Q: What is the target, and where does the binder sit?

A: It is a carrier domain-containing protein from Clostridia, possibly just one domain of it. The site is a hydrophobic helical surface bordered by charged residues and loops.

Q: The target sequence is: MVFEKLKEIFGRVMPQCDPATITMDSVLATDLGVDSLNMMLLAITVEDEFKIRFSSDAKLETVKDIVDYVEANAK

The starting 70-residue minibinder is: SERELLQKIRSLLRQMFAAVDAGDRAAEERIKRQAARAAKLFLETYPDSQSDWILLQALPMFVAAEEASQ

Structure prediction before any mutation:
């Protein structure tokens, strides 16, 4: 499942973040404290894991935004 | 080349991630500086690149943050 793999990725990118607190509605920058470095690591890891590429029109504000993008683009 | 430099940046970021995971702060700082330098070179050399859209949106902020921290 995309969401469960995404939580695993978050735990690796941000070891201080408890994956159990992550929900579909979590806001990346504020709820999870994702900064520019962690965003790059998160994006690169998600792209590699699911073999996708985030486009310029992707709006990645919440965990759900990432999940929805992956589900729409991964095959 | 563009692809080679981007692959190097991605490799450095992965190595930095591994250093963070291992708790090796000296390696983390060393690799972070290398990654920032490579990212700055990439943005200066290939300003029109569209190979990794989300990375390109994040790289300028990463470089700026690293330059501020010195």
């Amino acid at each position: 499942m995309v969401f469960e793999k995404l939580k695993e990725i978050f735990g690796r990118v941000m070891p201080q973040c408890d994956p159990a607190t992550i929900t579909m509605d979590s806001v990346l920058a504020t709820d999870l404290g994702v900064d520019s470095l962690n965003m790059m690591l998160l994006a690169i890891t998600v792209e590699d894991e699911f073999k996708i590429r985030f486009s310029s029109d992707a709006k990645l504000e919440t965990v759900k935004d990432i999940v929805d993008y992956v589900e729409a683009n991964a095959k | 080349s563009e692809r080679e430099l981007l692959q190097k940046i991605r490799s450095l970021l992965r190595q930095m991630f591994a250093a963070v995971d291992a708790g090796d702060r000296a390696a983390e700082e060393r690799i972070k500086r290398q990654a920032a330098r490579a990212a700055k070179l990439f943005l200066e050399t290939y300003p029109d690149s569209q190979s990794d859209w989300i990375l390109l949106q994040a790289l300028p902020m990463f470089v700026a943050a690293e330059e501020a921290s010195q």

What is the evidence for comparing its variants?

A: All structures and effects on binding here are predicted by a model, not measured in a laboratory. Each candidate carries substitutions in the binder and is compared with the parent, the best design so far.

Q: What does Trp53Ser/Ile54Ser do? Loop residue Trp53 lies against target Phe54, Ser55 and Ser56, and Ile54 in helix 3 meets target Ala43 and Phe54.

A: It comes out behind in the prediction, with no reliable placement on the target. The serines probably remove too much hydrophobic surface, though their effects cannot be separated.

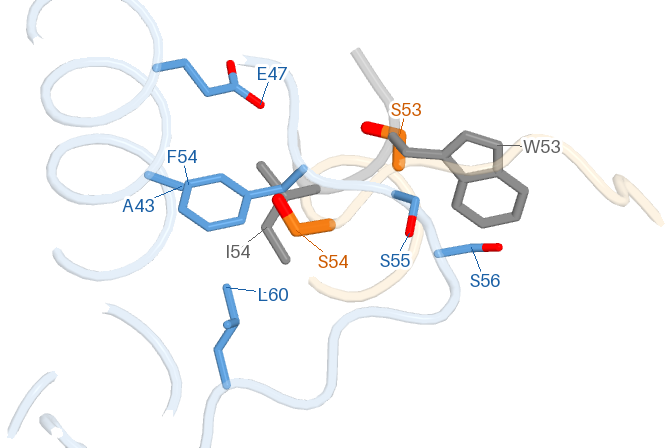
Trp53Ser/Ile54Ser near target Ala43, Phe54, Ser55 and Ser56, with old side chains gray, new ones orange and target residues blue. Throughout, dashed lines are the polar contacts of just the one model drawn; the description keeps to bonds found in a majority of the models.

Q: Met61 in helix 3 rests on target Ser36. What about Met61His?

A: Predicted affinity is about the same, so the parent stays. Histidine only grazes Ser36, suggesting that this contact contributes little.

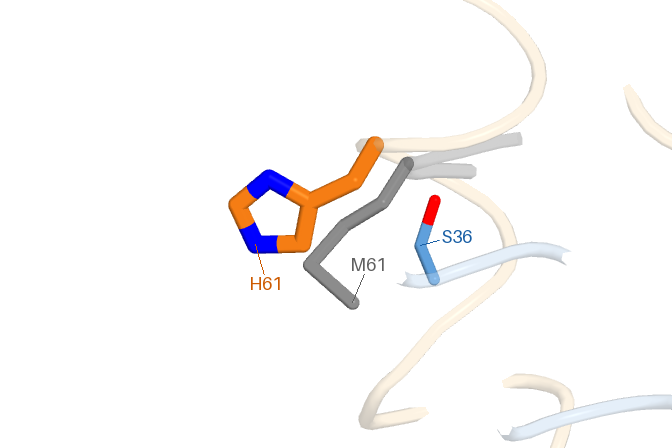
Met61His beside target Ser36.

Q: And Trp53Glu/Met61Glu, replacing the residues against the target's Phe54 to Ser56 stretch and Ser36?

A: This candidate comes out ahead in the prediction and becomes the parent. The glutamates merely brush target Ser56 and Ser36, while binder Ala58 gains contact with Ser36. Polar residues may suit these edges, but neither substitution can be credited alone.

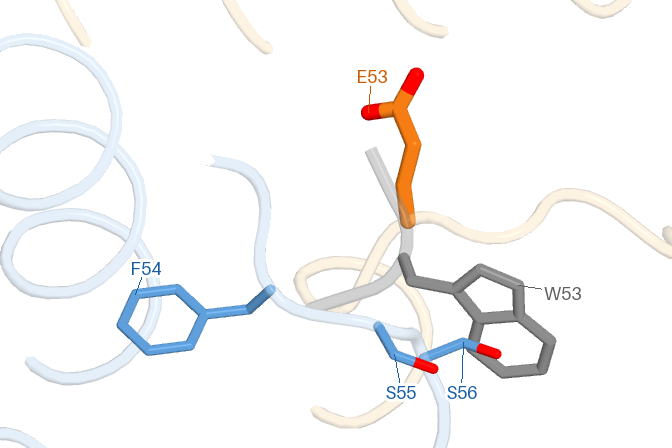
Trp53Glu beside target Phe54, Ser55 and Ser56.

Q: Val20 in helix 1 touches target Pro15. How does Val20Thr fare?

A: The prediction is level, and valine stays. Threonine makes no lasting contact, and binder Leu13, Phe17 and Leu59 lose some packing, apparently at little cost.

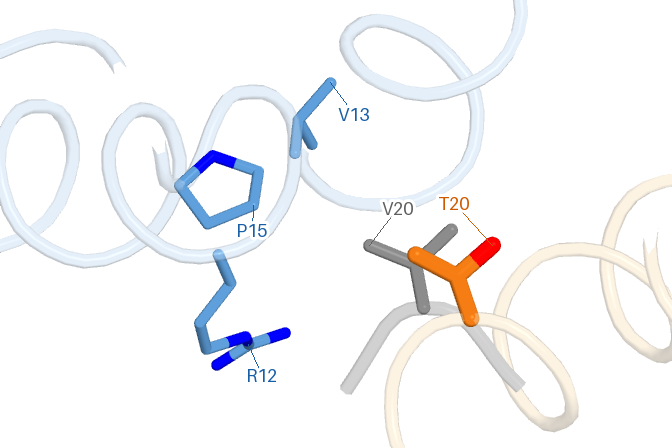
Val20Thr near target Arg12, Val13 and Pro15.

Q: What about Ala58Tyr in helix 3, where alanine meets target Ser36 and Met40?

A: It is expected to enhance affinity and is kept. Tyrosine lies against target Met39 and Met40, and binder Gln57 gains a hydrogen bond to the backbone of target Ala58. The larger side chain probably covers the methionines better.

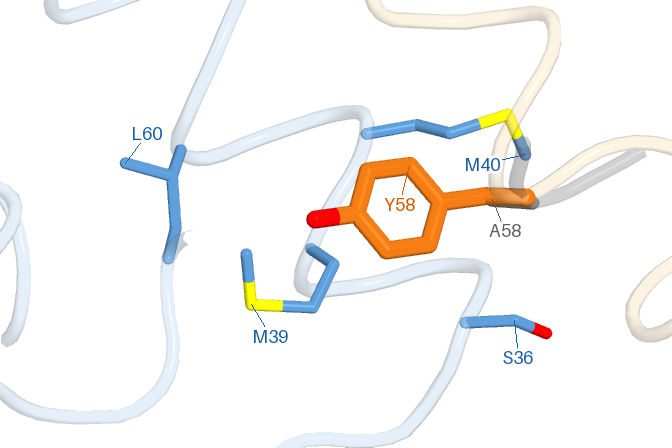
Ala58Tyr with target Ser36, Met39, Met40 and Leu60.

Q: The binder's loop residue Asp52 touches target Ser55 and hydrogen-bonds to Ser56's side chain and backbone. What does Asp52Glu do?

A: It falls far behind in the prediction, and its docking becomes uncertain. The charge is unchanged, so the extra length probably puts the carboxylate out of position for those bonds.

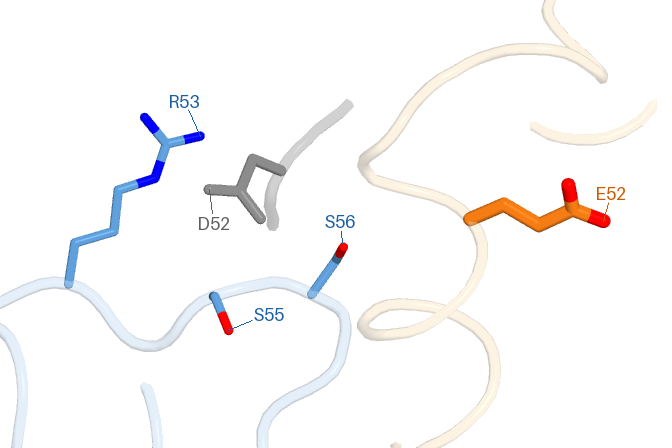
Asp52Glu, laid onto the parent's pose, near target Arg53, Ser55 and Ser56.

Q: Binder Tyr58 covers target Met39 and Met40. How does Tyr58Met compare?

A: Expected affinity hardly moves, so tyrosine remains. Methionine covers both residues and reaches target Ala43, while binder Gln57 loses its bonds to the target backbone. Hydrophobic bulk seems to matter more here than an aromatic ring.

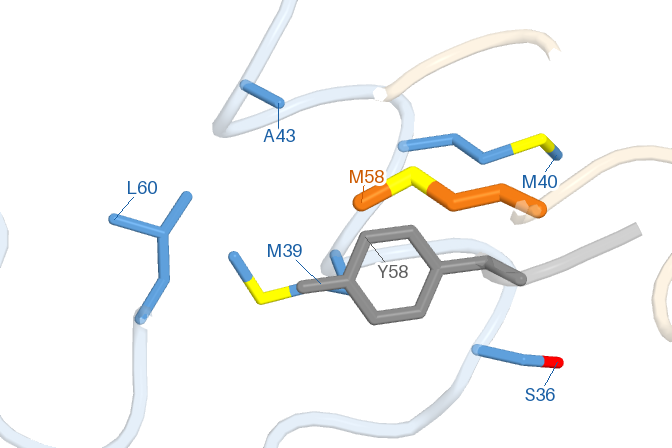
Tyr58Met with target Met39, Met40 and Ala43.

Q: Leu59 in helix 3 also contacts target Met40. What happens with Leu59His?

A: A large reduction in affinity is expected, and no dependable complex emerges. A polar ring is probably a poor replacement for leucine in this greasy environment.

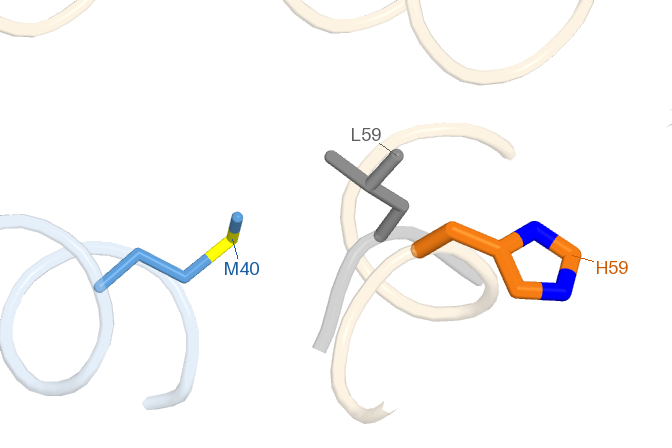
Leu59His beside target Met40.

Q: Arg10 in helix 1 lies on target Ile44 and forms a salt bridge with Glu47. And Arg10Tyr?

A: It ties with the parent in the prediction and is not adopted. Tyrosine retains the Ile44 contact without the salt bridge, so that charge pair appears dispensable.

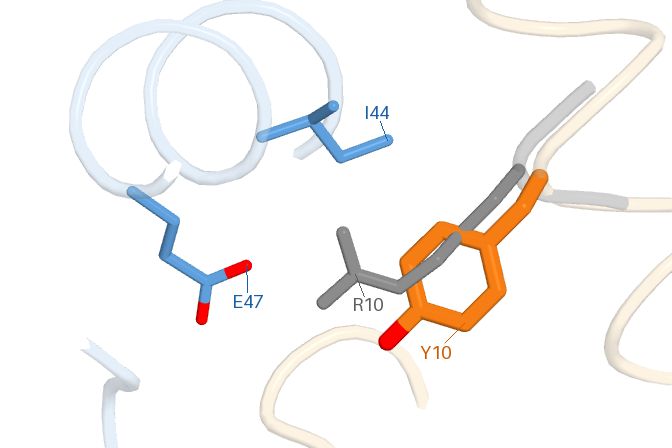
Arg10Tyr with target Ile44 and Glu47.

Q: What of Phe62Met? This helix 3 phenylalanine contacts target Leu37 and Met40, and its backbone hydrogen-bonds to Ser36.

A: The prediction puts it behind. Methionine keeps only the Met40 contact, and binder Leu59 loses its own. The broad ring probably spans this patch better than a flexible chain.

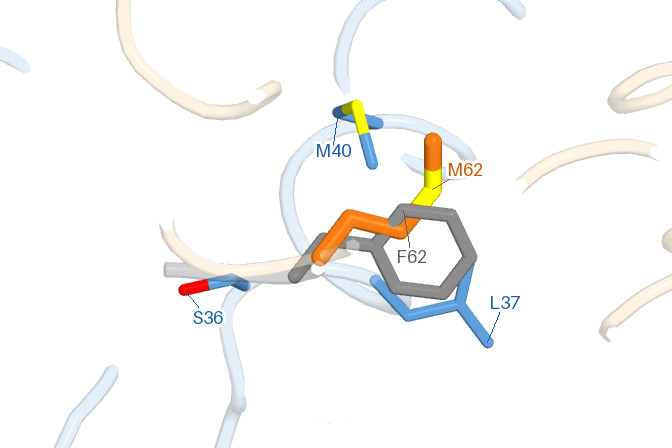
Phe62Met with target Ser36, Leu37 and Met40.

Q: Phe17 in helix 1 leans on target Arg12 and Val13. How does Phe17Ile do?

A: It comes out ahead in the prediction and is carried forward. Isoleucine contacts target Leu41 and Ile44 instead, and binder Asp21 settles against Arg12. The branched side chain may fit the central hydrophobic surface better.

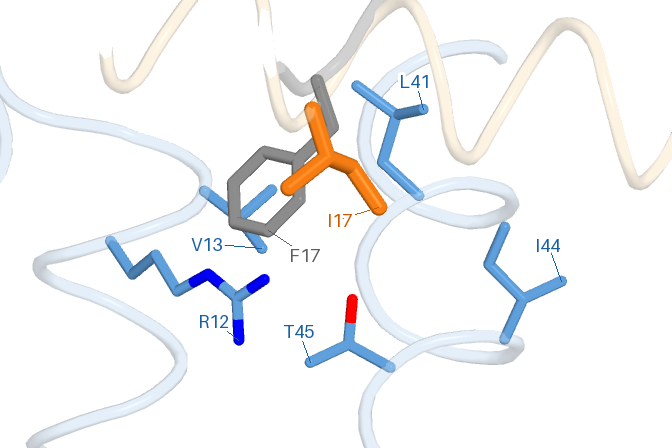
Phe17Ile among target Arg12, Val13, Leu41 and Ile44.

Q: And Arg10Glu/Asp52Asn? Arg10 pairs with target Glu47 near target Arg53, while Asp52 hydrogen-bonds to target Ser56.

A: The pair is expected to reduce affinity sharply, and the binder has no trustworthy position. Glutamate may repel Glu47, and asparagine may weaken the bonds to Ser56. Either or both could be responsible.

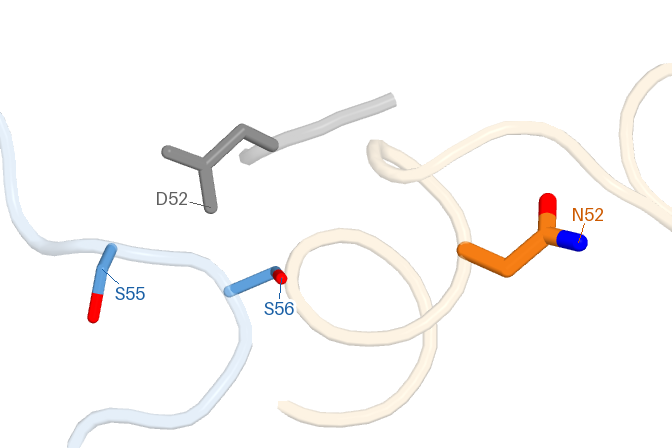
Asp52Asn, laid onto the parent's pose, beside target Ser55 and Ser56.

Q: Leu13 in helix 1 nestles among target Met40, Leu41 and Ile44. What does Leu13Tyr give?

A: This candidate lands far behind in the prediction. Tyrosine keeps those partners and adds target Leu37, while binder Ile17 loses Ile44. The contacts alone do not explain so large a drop; crowding or a buried hydroxyl might.

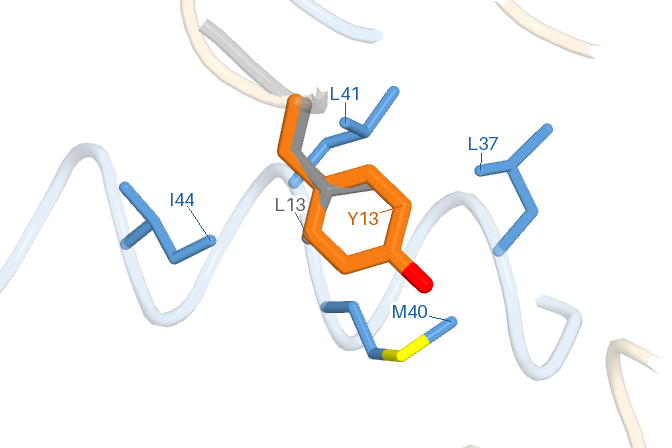
Leu13Tyr among target Leu37, Met40, Leu41 and Ile44.

Q: Binder Glu53 only skims target Arg53, Phe54 and Ser56. What about Glu53Asp?

A: Enhanced affinity is expected, making this the new parent. Aspartate forms a salt bridge with target Arg53, probably because the shorter chain positions its charge better.

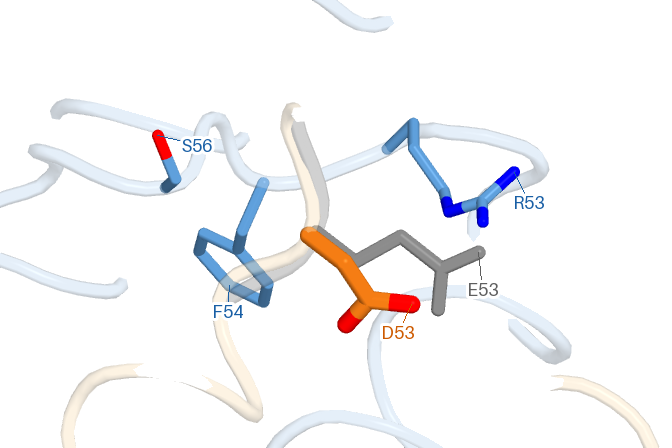
Glu53Asp with target Arg53, Phe54 and Ser56.

Q: Binder Glu61 now rests on target Ser36. What follows from Glu61Gly?

A: There is no clear predicted change, so glutamate stays. Glycine scarcely reaches Ser36. Binder Asp52 also trades its side-chain bonds to target Ser56 for one between backbones, which may compensate.

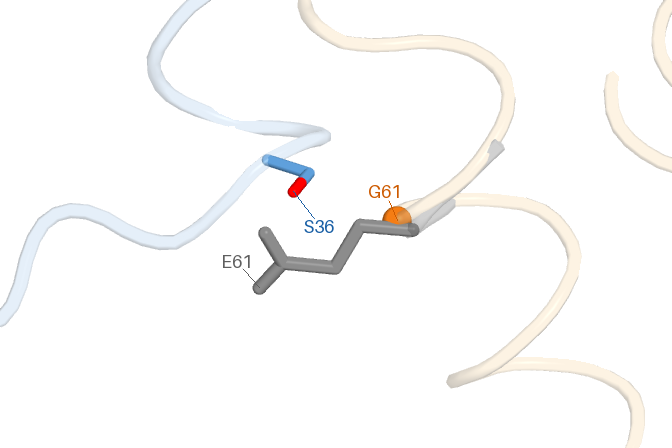
Glu61Gly beside target Ser36.

Q: Asp21 in helix 1 lies against target Arg12 and forms a salt bridge with it. How about Asp21Val?

A: The prediction places it ahead, and it joins the parent. Valine touches Arg12 without the salt bridge, binder Ile17 regains target Ile44, and binder Asp52 adds a backbone bond to target Ser56. Better packing may outweigh an exposed charge pair.

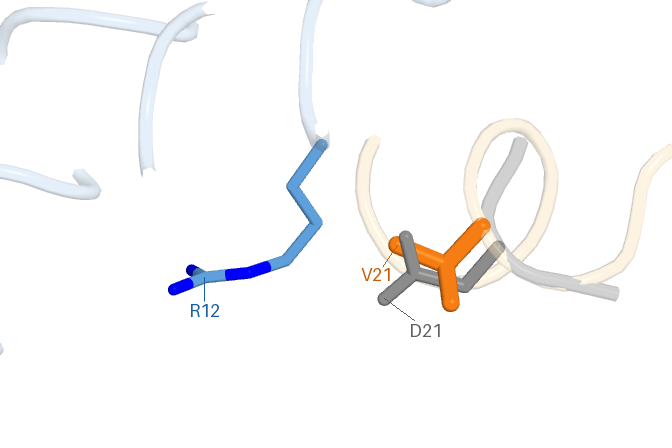
Asp21Val beside target Arg12.

Q: What does Glu61Gln do to the contact with target Ser36?

A: It comes out about even in the prediction and is left out. Glutamine makes only glancing contact, consistent with an undemanding position.

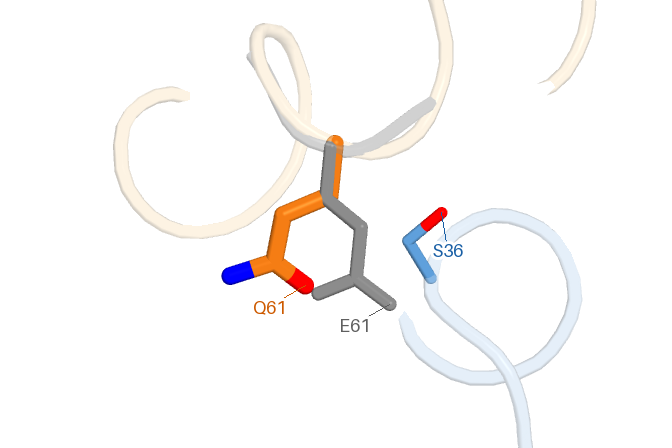
Glu61Gln beside target Ser36.

Q: And Val20Arg, where valine sits on target Pro15?

A: Modelled affinity is essentially unchanged, so valine stays. Arginine hydrogen-bonds to target Asn38 and the backbone of Val13, but binder Arg10 and Arg14 leave target Ile44. Gains and losses may cancel.

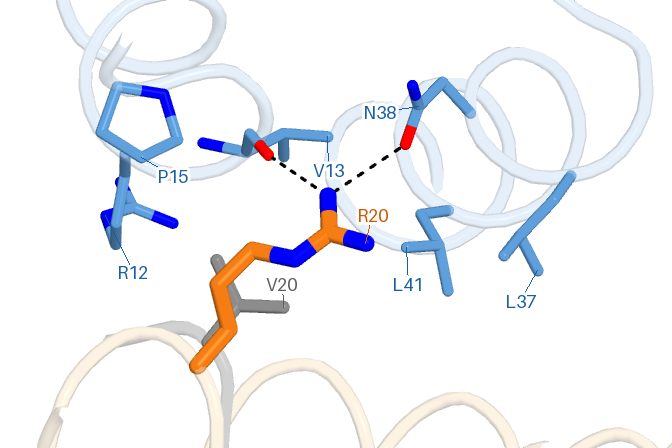
Val20Arg near target Val13, Pro15 and Asn38.

Q: Which design is best overall?

A: The one carrying Phe17Ile/Asp21Val/Trp53Asp/Ala58Tyr/Met61Glu, which comes out far ahead of the start in the prediction and has a confidently modelled interface. Its sequence is: SERELLQKIRSLLRQMIAAVVAGDRAAEERIKRQAARAAKLFLETYPDSQSDDILLQYLPEFVAAEEASQ

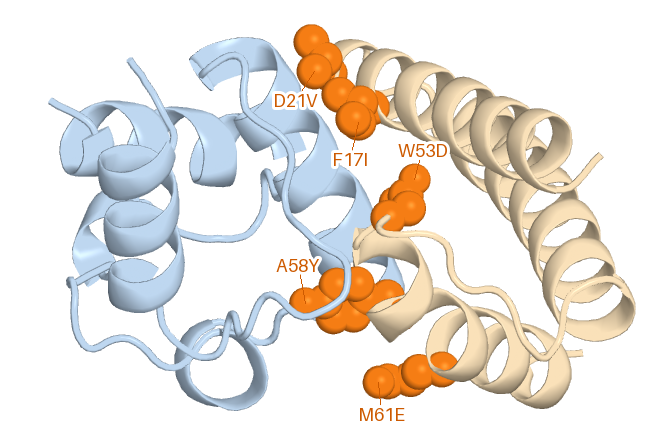
The final complex, with the target pale blue, the binder pale orange and side chains that differ from the start as orange spheres.

Q: So what does this target want from a binder?

A: The predictions favor well-fitted hydrophobic side chains over target Leu37, Met39, Met40, Leu41 and Ile44. On the binder, that means leucines at 13 and 59, isoleucine at 17, tyrosine or methionine at 58 and phenylalanine at 62. At the rim, they favor valine at 21 against target Arg12, and short acidic residues in the binder loop: Asp52 facing target Ser56, and Asp53 facing target Arg53.

Binder positions 20 and 61 tolerate varied side chains, and position 10 accepts tyrosine. The predictions most strongly disfavor tyrosine at 13, histidine at 59, glutamate at 52 and the Arg10Glu/Asp52Asn pair. They also count against methionine at 62 and serines at 53 and 54 together.